# Shaping a nanobody against a WYL domain-containing protein

The starting design was a 117-residue nanobody whose three binding loops, CDR1 to CDR3, sat against a largely helical surface of a WYL domain-containing protein from Erythrobacteraceae.

Target sequence, possibly a single domain: MQHQSSFEFVQAVLGEAMRERTMVSATYNSSPLKLAPHQIVLRNNAFYLGAVNPNKSRRVDEDPALGYFKIDGLSEIALTGENFEPIPAEACAPVREGDQVIVALD

Starting nanobody: QLQLVESGGGLVQAGGSMRLSCAASGFTGNLPMGWHRQAPGKQRELVAKILGDYTTYDDSVKGRFTISRDNTKNTVYLQMNSLKVEDTAVYYCAAIYFTFLGSYDYWGQGTQVTVSS

Predicted starting complex, target first:
């Protein structure tokens, strides 16, 4: 049987998380993360998850922003049941010229 | 092509129990699966869904209904306990999920559950 964490399963988890505004847990570069998924971006022929990492260090006056995580580097992805409040849509603009947003929160 | 076939419905007295089964054929993998129900004259509503180990229930069935999956049989179950007359409906198995290329939804033909007082 093909690995159950297939690309199709990852897409289903992220689609559910974005629809329901639910945090996901995953492992990325051997580190556990909990992320608030906001968008899926096609960048350099690879899919990236644009998500808020609430545990990211930032200055006191710095607004939350999306980090971008290469989807094929996410493993052990799962829904957490913890909901999130999206950051404003204007804060979700892609940071690089040429990014194509293919799925976004509404 | 994915096909979903429900079974296990029928007539049961209030307070009783019943288990529904949804056999999937074709390629399913570990796709999200769920149960919806529709009473006469009402809109179809989500009852329960399962994705990996994560489960979700409508508030009206929490504590009474349990969704589970046996991937070796490509089968999803709905165990229904402490049934009430208001649980009377046609129950549909569904696979509804998103991909980056679009959304998919697959529905069974439904099985009638009738709860008598």
């Amino acid at each position: 049987m093909q690995h159950q964490s297939s690309f199709e399963f990852v897409q289903a988890v992220l689609g559910e998380a974005m629809r329901e505004r639910t945090m996901v847990s995953a492992t990325y570069n051997s580190s556990p993360l909990k992320l608030a998924p906001h968008q899926i971006v096609l960048r350099n022929n690879a899919f990236y998850l644009g998500a808020v990492n609430p545990n990211k260090s930032r200055r006191v006056d710095e607004d939350p922003a999306l980090g971008y995580f290469k989807i094929d580097g996410l493993s052990e992805i799962a829904l957490t049941g913890e909901n999130f409040e999206p950051i404003p849509a204007e804060a979700c603009a892609p940071v690089r010229e040429g990014d194509q947003v293919i799925v976004a929160l509404d | 092509q994915l096909q979903l076939v429900e079974s296990g419905g029928g007539l049961v007295q209030a307070g009783g129990s019943m288990r529904l089964s949804c056999a999937a054929s074709g390629f399913t993998g570990n796709l999200p699966m769920g149960w919806h129900r529709q009473a006469p004259g009402k809109q179809r509503e989500l009852v329960a869904k399962i994705l990996g180990d994560y489960t979700t229930y409508d508030d009206s069935v929490k504590g009474r209904f349990t969704i589970s999956r046996d991937n070796t049989k490509n089968t999803v179950y709905l165990q229904m306990n402490s049934l009430k007359v208001e649980d009377t409906a046609v129950y549909y198995c569904a696979a509804i999920y998103f991909t980056f290329l679009g959304s998919y939804d697959y529905w069974g033909q439904g099985t009638q559950v009738t709860v008598s007082s």

Numbering runs sequentially along each chain, not by an antibody scheme. Target residues are labelled as such, and all others belong to the nanobody.

CDR1 lay near target Glu8, Phe9 and Ala12. In CDR2, Lys49 formed a salt bridge with target Glu16, while Leu51 and Tyr54 met target Leu79. From CDR3, Phe100 reached into a hydrophobic patch around target Phe7 and Phe47.

All structures and changes in binding were computed, not measured. Each trial was compared with the best design so far, the working design, and its edits were kept only if it improved on that design.

## Trial 1

The edits were leucine in place of Phe27, alanine in place of Tyr54 and arginine in place of Phe98. The old rings touched target Glu8, Leu79 and Gly15, respectively. Predicted affinity was lower than the working design's. The pose shifted, Leu27 and Ala54 offered little or no contact, and Arg98 approached target Arg19, probably adding repulsion to lost packing.

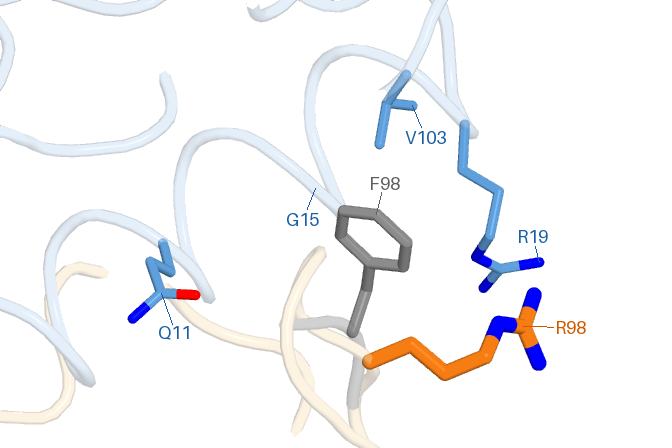
Arginine (orange) in place of Phe98 (gray), with target Gly15, Arg19 and Val103 in blue. Only one of the repeated predictions is pictured each time, with dashes for its possible hydrogen bonds; the description keeps to bonds found in a majority of the models.

## Trial 2

This trial put tyrosine in place of Phe98, which touched target Gly15 and Val103, and tryptophan in place of Phe100 in the hydrophobic patch. The pair appeared to improve predicted binding and entered the working design. Tyr98 hydrogen-bonded to target Glu16 and Arg19, suggesting a useful hydroxyl. Trp100 gained target Leu14 but lost a backbone hydrogen bond to target Gln11. The two contributions could not be separated.

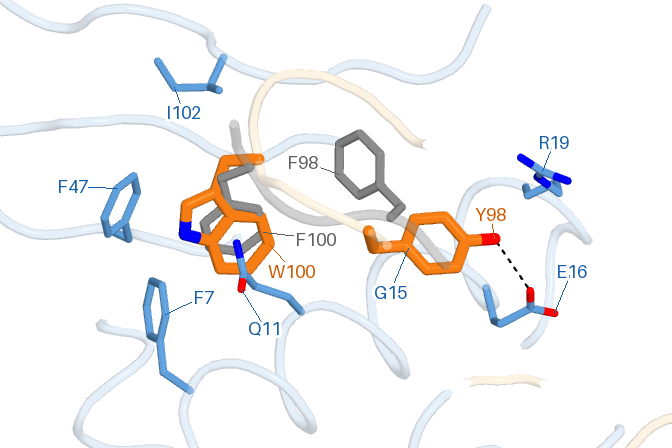
Tryptophan in place of Phe100 and tyrosine in place of Phe98, with target Phe7, Glu16 and Arg19.

## Trial 3

Next came arginine in place of Pro32, tryptophan in place of Asp53 and isoleucine in place of Tyr54. Pro32 touched target Ala12 and Glu16, Asp53 had no steady partner, and Tyr54 covered target Leu79 and Gly81. The variant was expected to bind far less tightly. No reliable pose emerged, leaving the cause unclear.

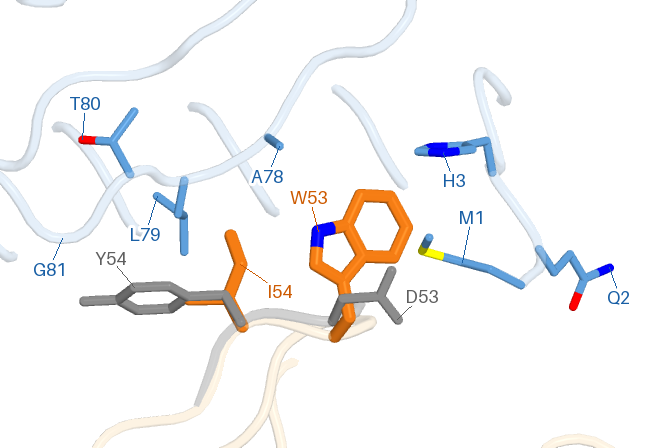
Isoleucine in place of Tyr54 and tryptophan in place of Asp53, overlaid on the earlier pose, with target Leu79 and Gly81.

## Trial 4

The variant carried aspartate in place of Asn30, leucine in place of Pro32 and phenylalanine in place of Trp100. Asn30 touched target Phe9, Pro32 met target Ala12 and Glu16, and Trp100 occupied the hydrophobic patch. According to the model, binding increased, and this became the working design. Asp30 hydrogen-bonded to target Ser6, Leu32 lay against target Glu16, and Phe100 regained its backbone bond. Ile96 also reached target Arg19. Together these gains presumably outweighed repulsion between Asp30 and target Glu8.

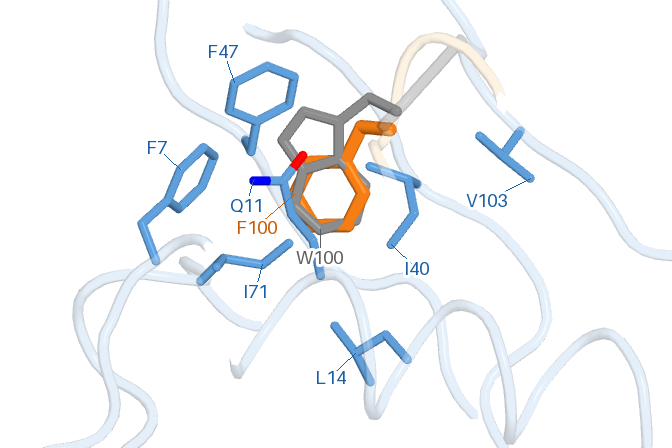
Phenylalanine in place of Trp100, with target Phe7, Gln11, Leu14 and Phe47.

## Trial 5

The edits were threonine in place of Asp30, alanine in place of Gly52 and alanine in place of Asp105. Asp30 bonded to target Ser6, Gly52 grazed target Phe9, and Asp105 formed a salt bridge with target Arg19. The model left affinity about where it was, so the edits were not kept. Thr30 made a backbone hydrogen bond with target Glu8 and Ala52 rested on target Phe9, perhaps offsetting the lost bridge.

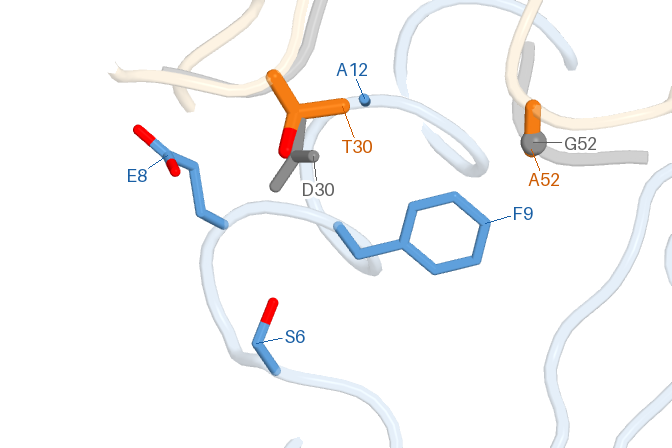
Threonine in place of Asp30 and alanine in place of Gly52, with target Ser6, Glu8 and Phe9.

## Trial 6

This trial put lysine in place of Gly52, beside target Phe9; threonine in place of Tyr98, bonded to target Glu16 and Arg19; and asparagine in place of Phe100, in the hydrophobic patch. Computed affinity was lower. In a shifted pose, Lys52 met target Phe9, Thr98 lacked tyrosine's bonds, and Asn100 retained only target Phe47. A small amide probably suited that oily surface poorly.

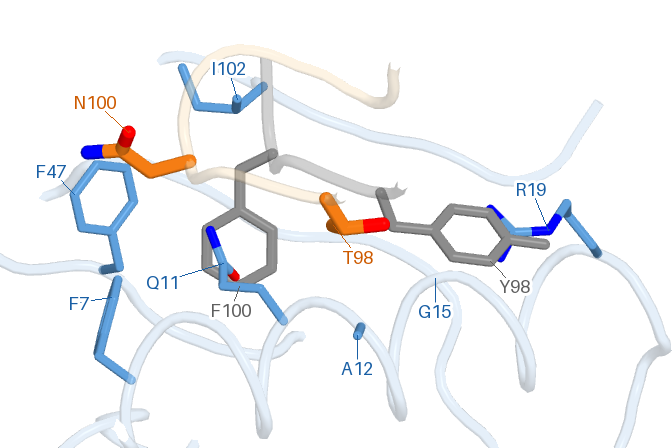
Asparagine in place of Phe100 and threonine in place of Tyr98, with target Phe7, Arg19 and Phe47.

## Trial 7

CDR1 received lysine in place of Thr28, which had no steady contact, and arginine in place of Asp30, the partner of target Ser6. The edits appeared to impair modelled binding. Lys28 stayed free and Arg30 touched only target Phe9, so the missing hydrogen bond may have mattered.

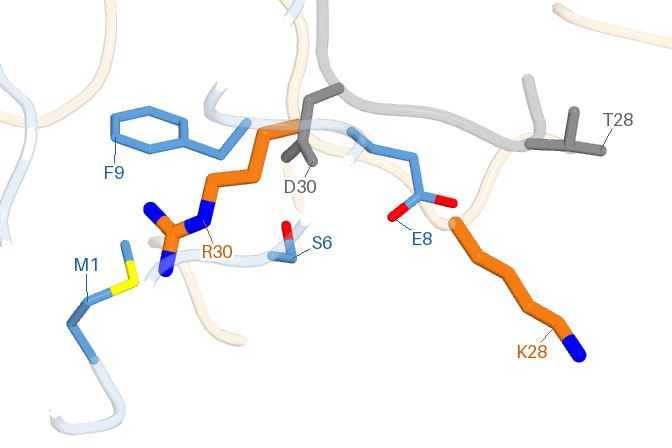
Arginine in place of Asp30 and lysine in place of Thr28, with target Ser6, Glu8 and Phe9.

## Trial 8

The edits were asparagine in place of the unengaged Thr28 and alanine in place of Lys49, which bridged target Glu16 and Glu20. The variant was predicted to bind far less tightly. Neither new residue held a contact. Losing the positive charge opposite those glutamates was the likeliest cause, though it was not tested alone.

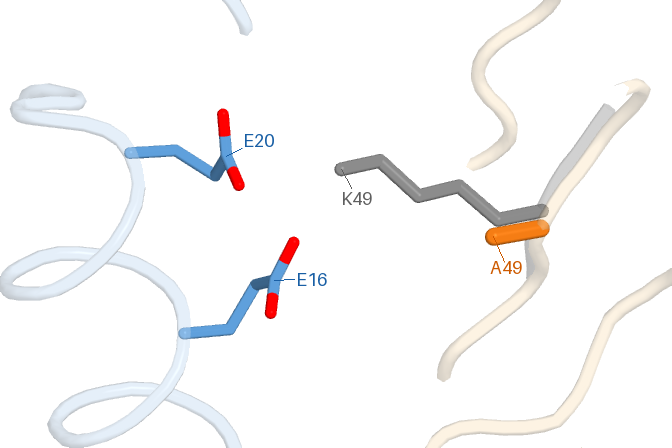
Alanine in place of Lys49, with target Glu16 and Glu20.

## Trial 9

CDR3 received tyrosine in place of Ile96, tyrosine in place of Thr99 and glutamine in place of Asp105. Ile96 and Asp105 contacted target Arg19, while Thr99 brushed target Gln11. According to the model, binding decreased sharply. Tyr99 reached target Glu8, but Tyr96 and Gln105 disengaged and Tyr98 lost its bond to target Glu16. These losses probably added up.

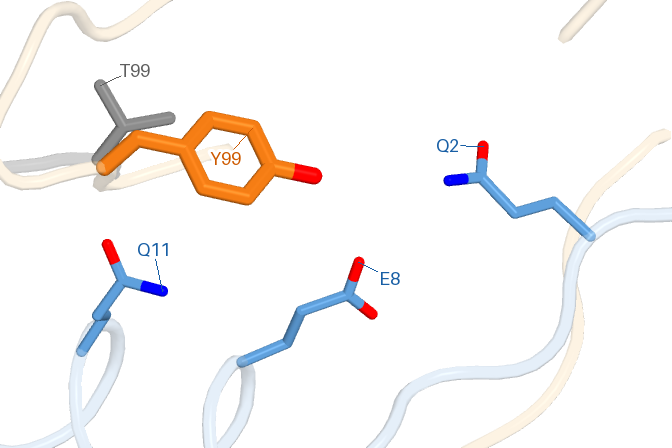
Tyrosine in place of Thr99, with target Gln2, Glu8 and Gln11.

## Trial 10

This trial put arginine in place of Tyr54, over target Leu79 and Gly81, and methionine in place of Tyr98, bonded to target Glu16 and Arg19. The model suggested much lower affinity. Arg54 kept only target Leu79, and Met98 lay along the helix without hydrogen bonds. Flexible chains seemed poor substitutes for these tyrosines.

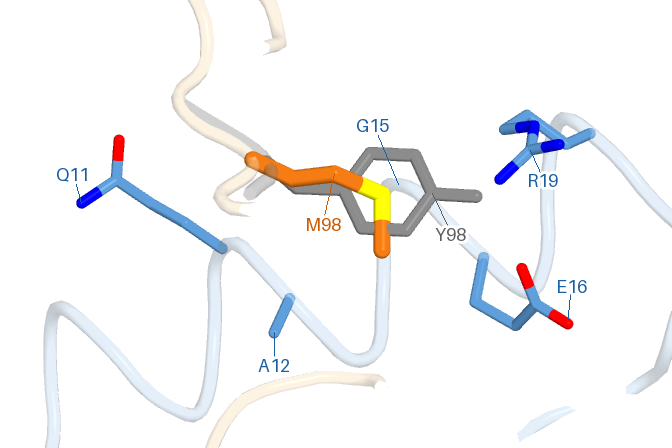
Methionine in place of Tyr98, with target Ala12, Glu16 and Arg19.

## Trial 11

Next came phenylalanine in place of Tyr98, the partner of target Glu16 and Arg19, and isoleucine in place of Leu101, which grazed target Ile102. Predicted affinity was lower. Ile101 made no steady contact. Phe98 preserved the packing without the hydrogen bonds, while Ile96, Ser103 and Asp105 all let go of target Arg19. The hydroxyl may have organized this region.

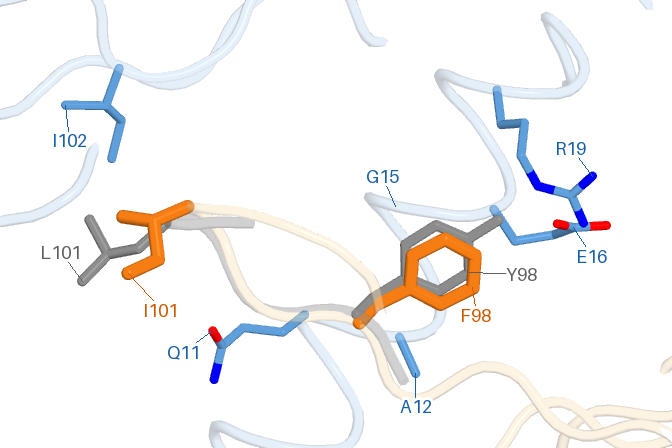
Phenylalanine in place of Tyr98 and isoleucine in place of Leu101, with target Glu16, Arg19 and Ile102.

## Trial 12

The edits were proline in place of Leu32, valine in place of Met33 and aspartate in place of Ile96. Leu32 touched target Glu16, Met33 had no steady target partner, and Ile96 touched target Arg19. Modelled binding appeared severely impaired. Without a dependable pose, contacts could not explain why.

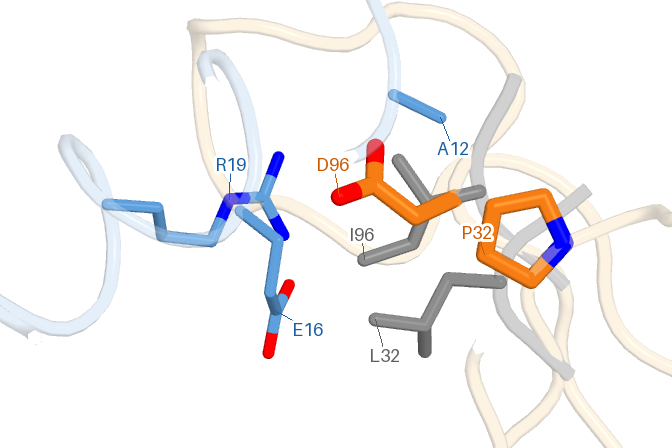
Aspartate in place of Ile96 and proline in place of Leu32, overlaid on the earlier pose, with target Glu16 and Arg19.

## Trial 13

The variant carried arginine in place of Gly29, near target Glu8; phenylalanine in place of Tyr54, over target Leu79 and Gly81; and aspartate in place of Tyr98, bonded to target Glu16 and Arg19. It was expected to bind about as well as the working design and was not kept. Arg29 was unengaged, Phe54 preserved the ring's contacts, and Asp98 took over Asp105's salt bridge to target Arg19, plausibly compensating for the lost tyrosine.

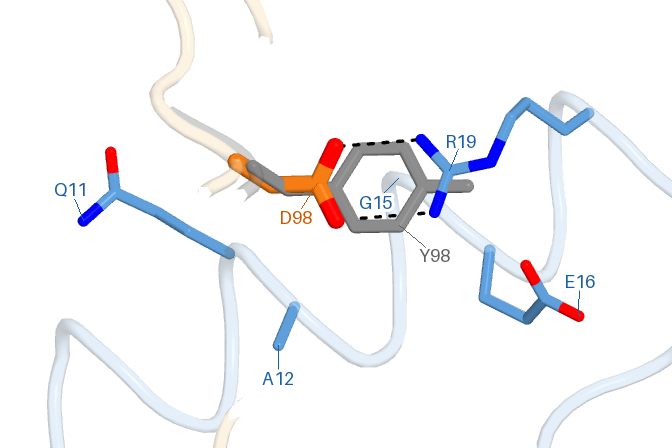
Aspartate in place of Tyr98, with target Ala12, Glu16 and Arg19.

## Trial 14

This trial put valine in place of Tyr54, which covered target Leu79 and Gly81, and histidine in place of Thr99, which brushed target Gln11. According to the model, binding decreased. His99 rested on that glutamine, but Val54 lost target Gly81, probably lacking the ring's reach.

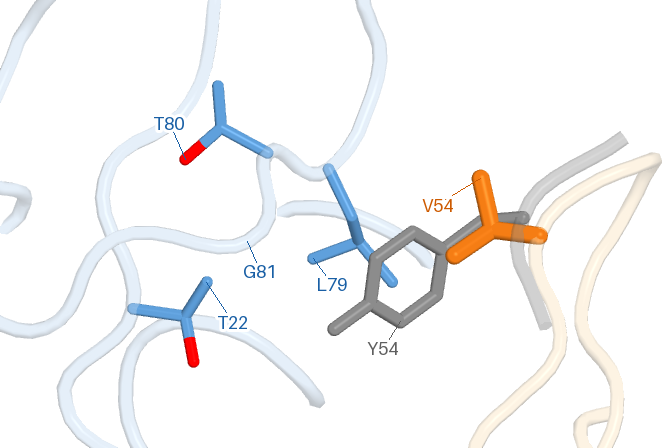
Valine in place of Tyr54, with target Leu79, Thr80 and Gly81.

## Trial 15

The edits were arginine in place of Asp30, bonded to target Ser6, and valine in place of Leu51, nestled against target Phe9, Ala12 and Val13. The model left affinity far lower than before. Arg30 again lacked the bond, and Val51 touched only target Val13 and Leu79. The drop exceeded that in trial 7, suggesting an added cost from shortening Leu51.

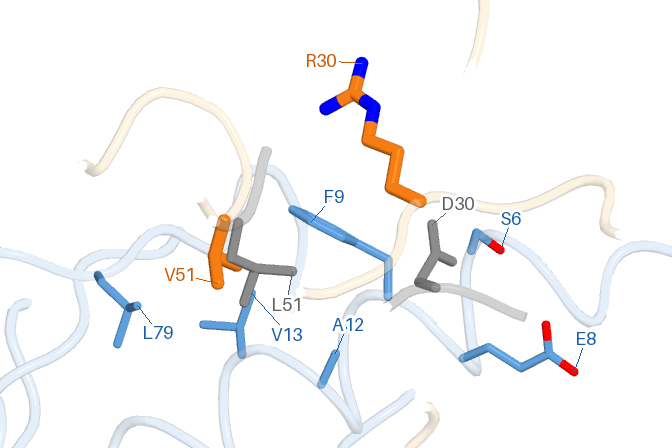
Valine in place of Leu51 and arginine in place of Asp30, with target Ser6, Phe9 and Val13.

## Trial 16

Next came isoleucine in place of Leu51, against target Phe9, Ala12 and Val13, and leucine in place of Tyr98, bonded to target Glu16 and Arg19. Computed affinity was much lower. Ile51 lost target Phe9, and Leu98 kept only target Ala12 and Gly15. Altered branching and missing hydrogen bonds may both have contributed.

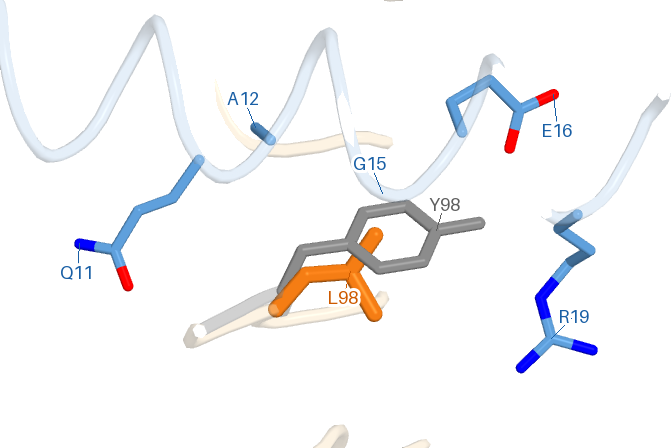
Leucine in place of Tyr98, with target Gly15, Glu16 and Arg19.

## Trial 17

This trial put histidine in place of both Leu32, which touched target Glu16, and Phe100, which occupied the hydrophobic patch. The pair appeared to impair predicted binding greatly. Histidine may have been too polar for the patch, but the pose was too uncertain to tell.

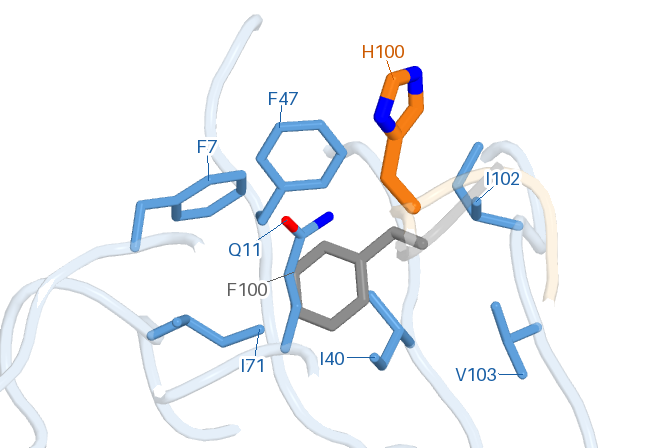
Histidine in place of Phe100, with target Phe7, Ile40, Phe47 and Ile71.

## Trial 18

The edits were asparagine in place of Asp30, threonine in place of Ile96 and serine in place of Asp105. Asp30 bonded to target Ser6, and the others contacted target Arg19. The variant was expected to bind less tightly. Asn30 kept only target Phe9, while Thr96 and Ser105 disengaged, probably loosening both loops' hold.

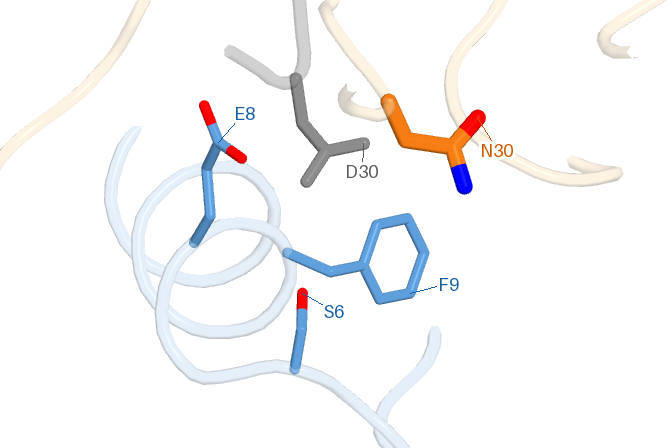
Asparagine in place of Asp30, with target Ser6, Glu8 and Phe9.

## The final design and the target's preferences

The best design came from trial 4 and was predicted to bind far better than the start. It carried aspartate in place of Asn30, leucine in place of Pro32 and tyrosine in place of Phe98.

Final sequence: QLQLVESGGGLVQAGGSMRLSCAASGFTGDLLMGWHRQAPGKQRELVAKILGDYTTYDDSVKGRFTISRDNTKNTVYLQMNSLKVEDTAVYYCAAIYYTFLGSYDYWGQGTQVTVSS

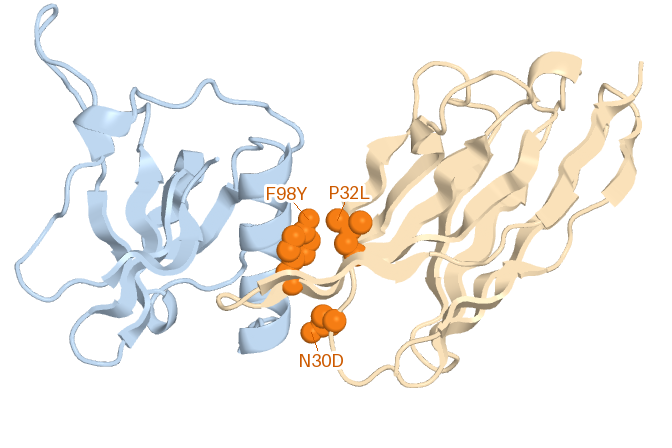
The final complex, with the target pale blue, the nanobody pale orange and side chains that differ from the start as orange spheres.

Because edits came in groups, preferences at single positions remained inferences. For packing, the predictions favored a hydrophobic aromatic ring at nanobody position 100 for the patch around target Phe7 and Phe47, and another ring at 54 across target Leu79 and Gly81. Leucines at 32 and 51 suited the target helix.

For polar contacts, they favored Lys49 opposite target Glu16 and Glu20, and a hydrogen-bonded residue at nanobody position 30, with threonine tolerated alongside aspartate. Position 98 did best with a side chain that bonded to target Arg19, as tyrosine and aspartate did, supported by Ile96. Asp105's salt bridge seemed dispensable when other contacts were gained.

The predictions argued against arginine at nanobody positions 30 and 98, small polar residues at 100, valine or isoleucine at 51, purely hydrophobic side chains at 98, and removing either the ring at 54 or the charge at 49.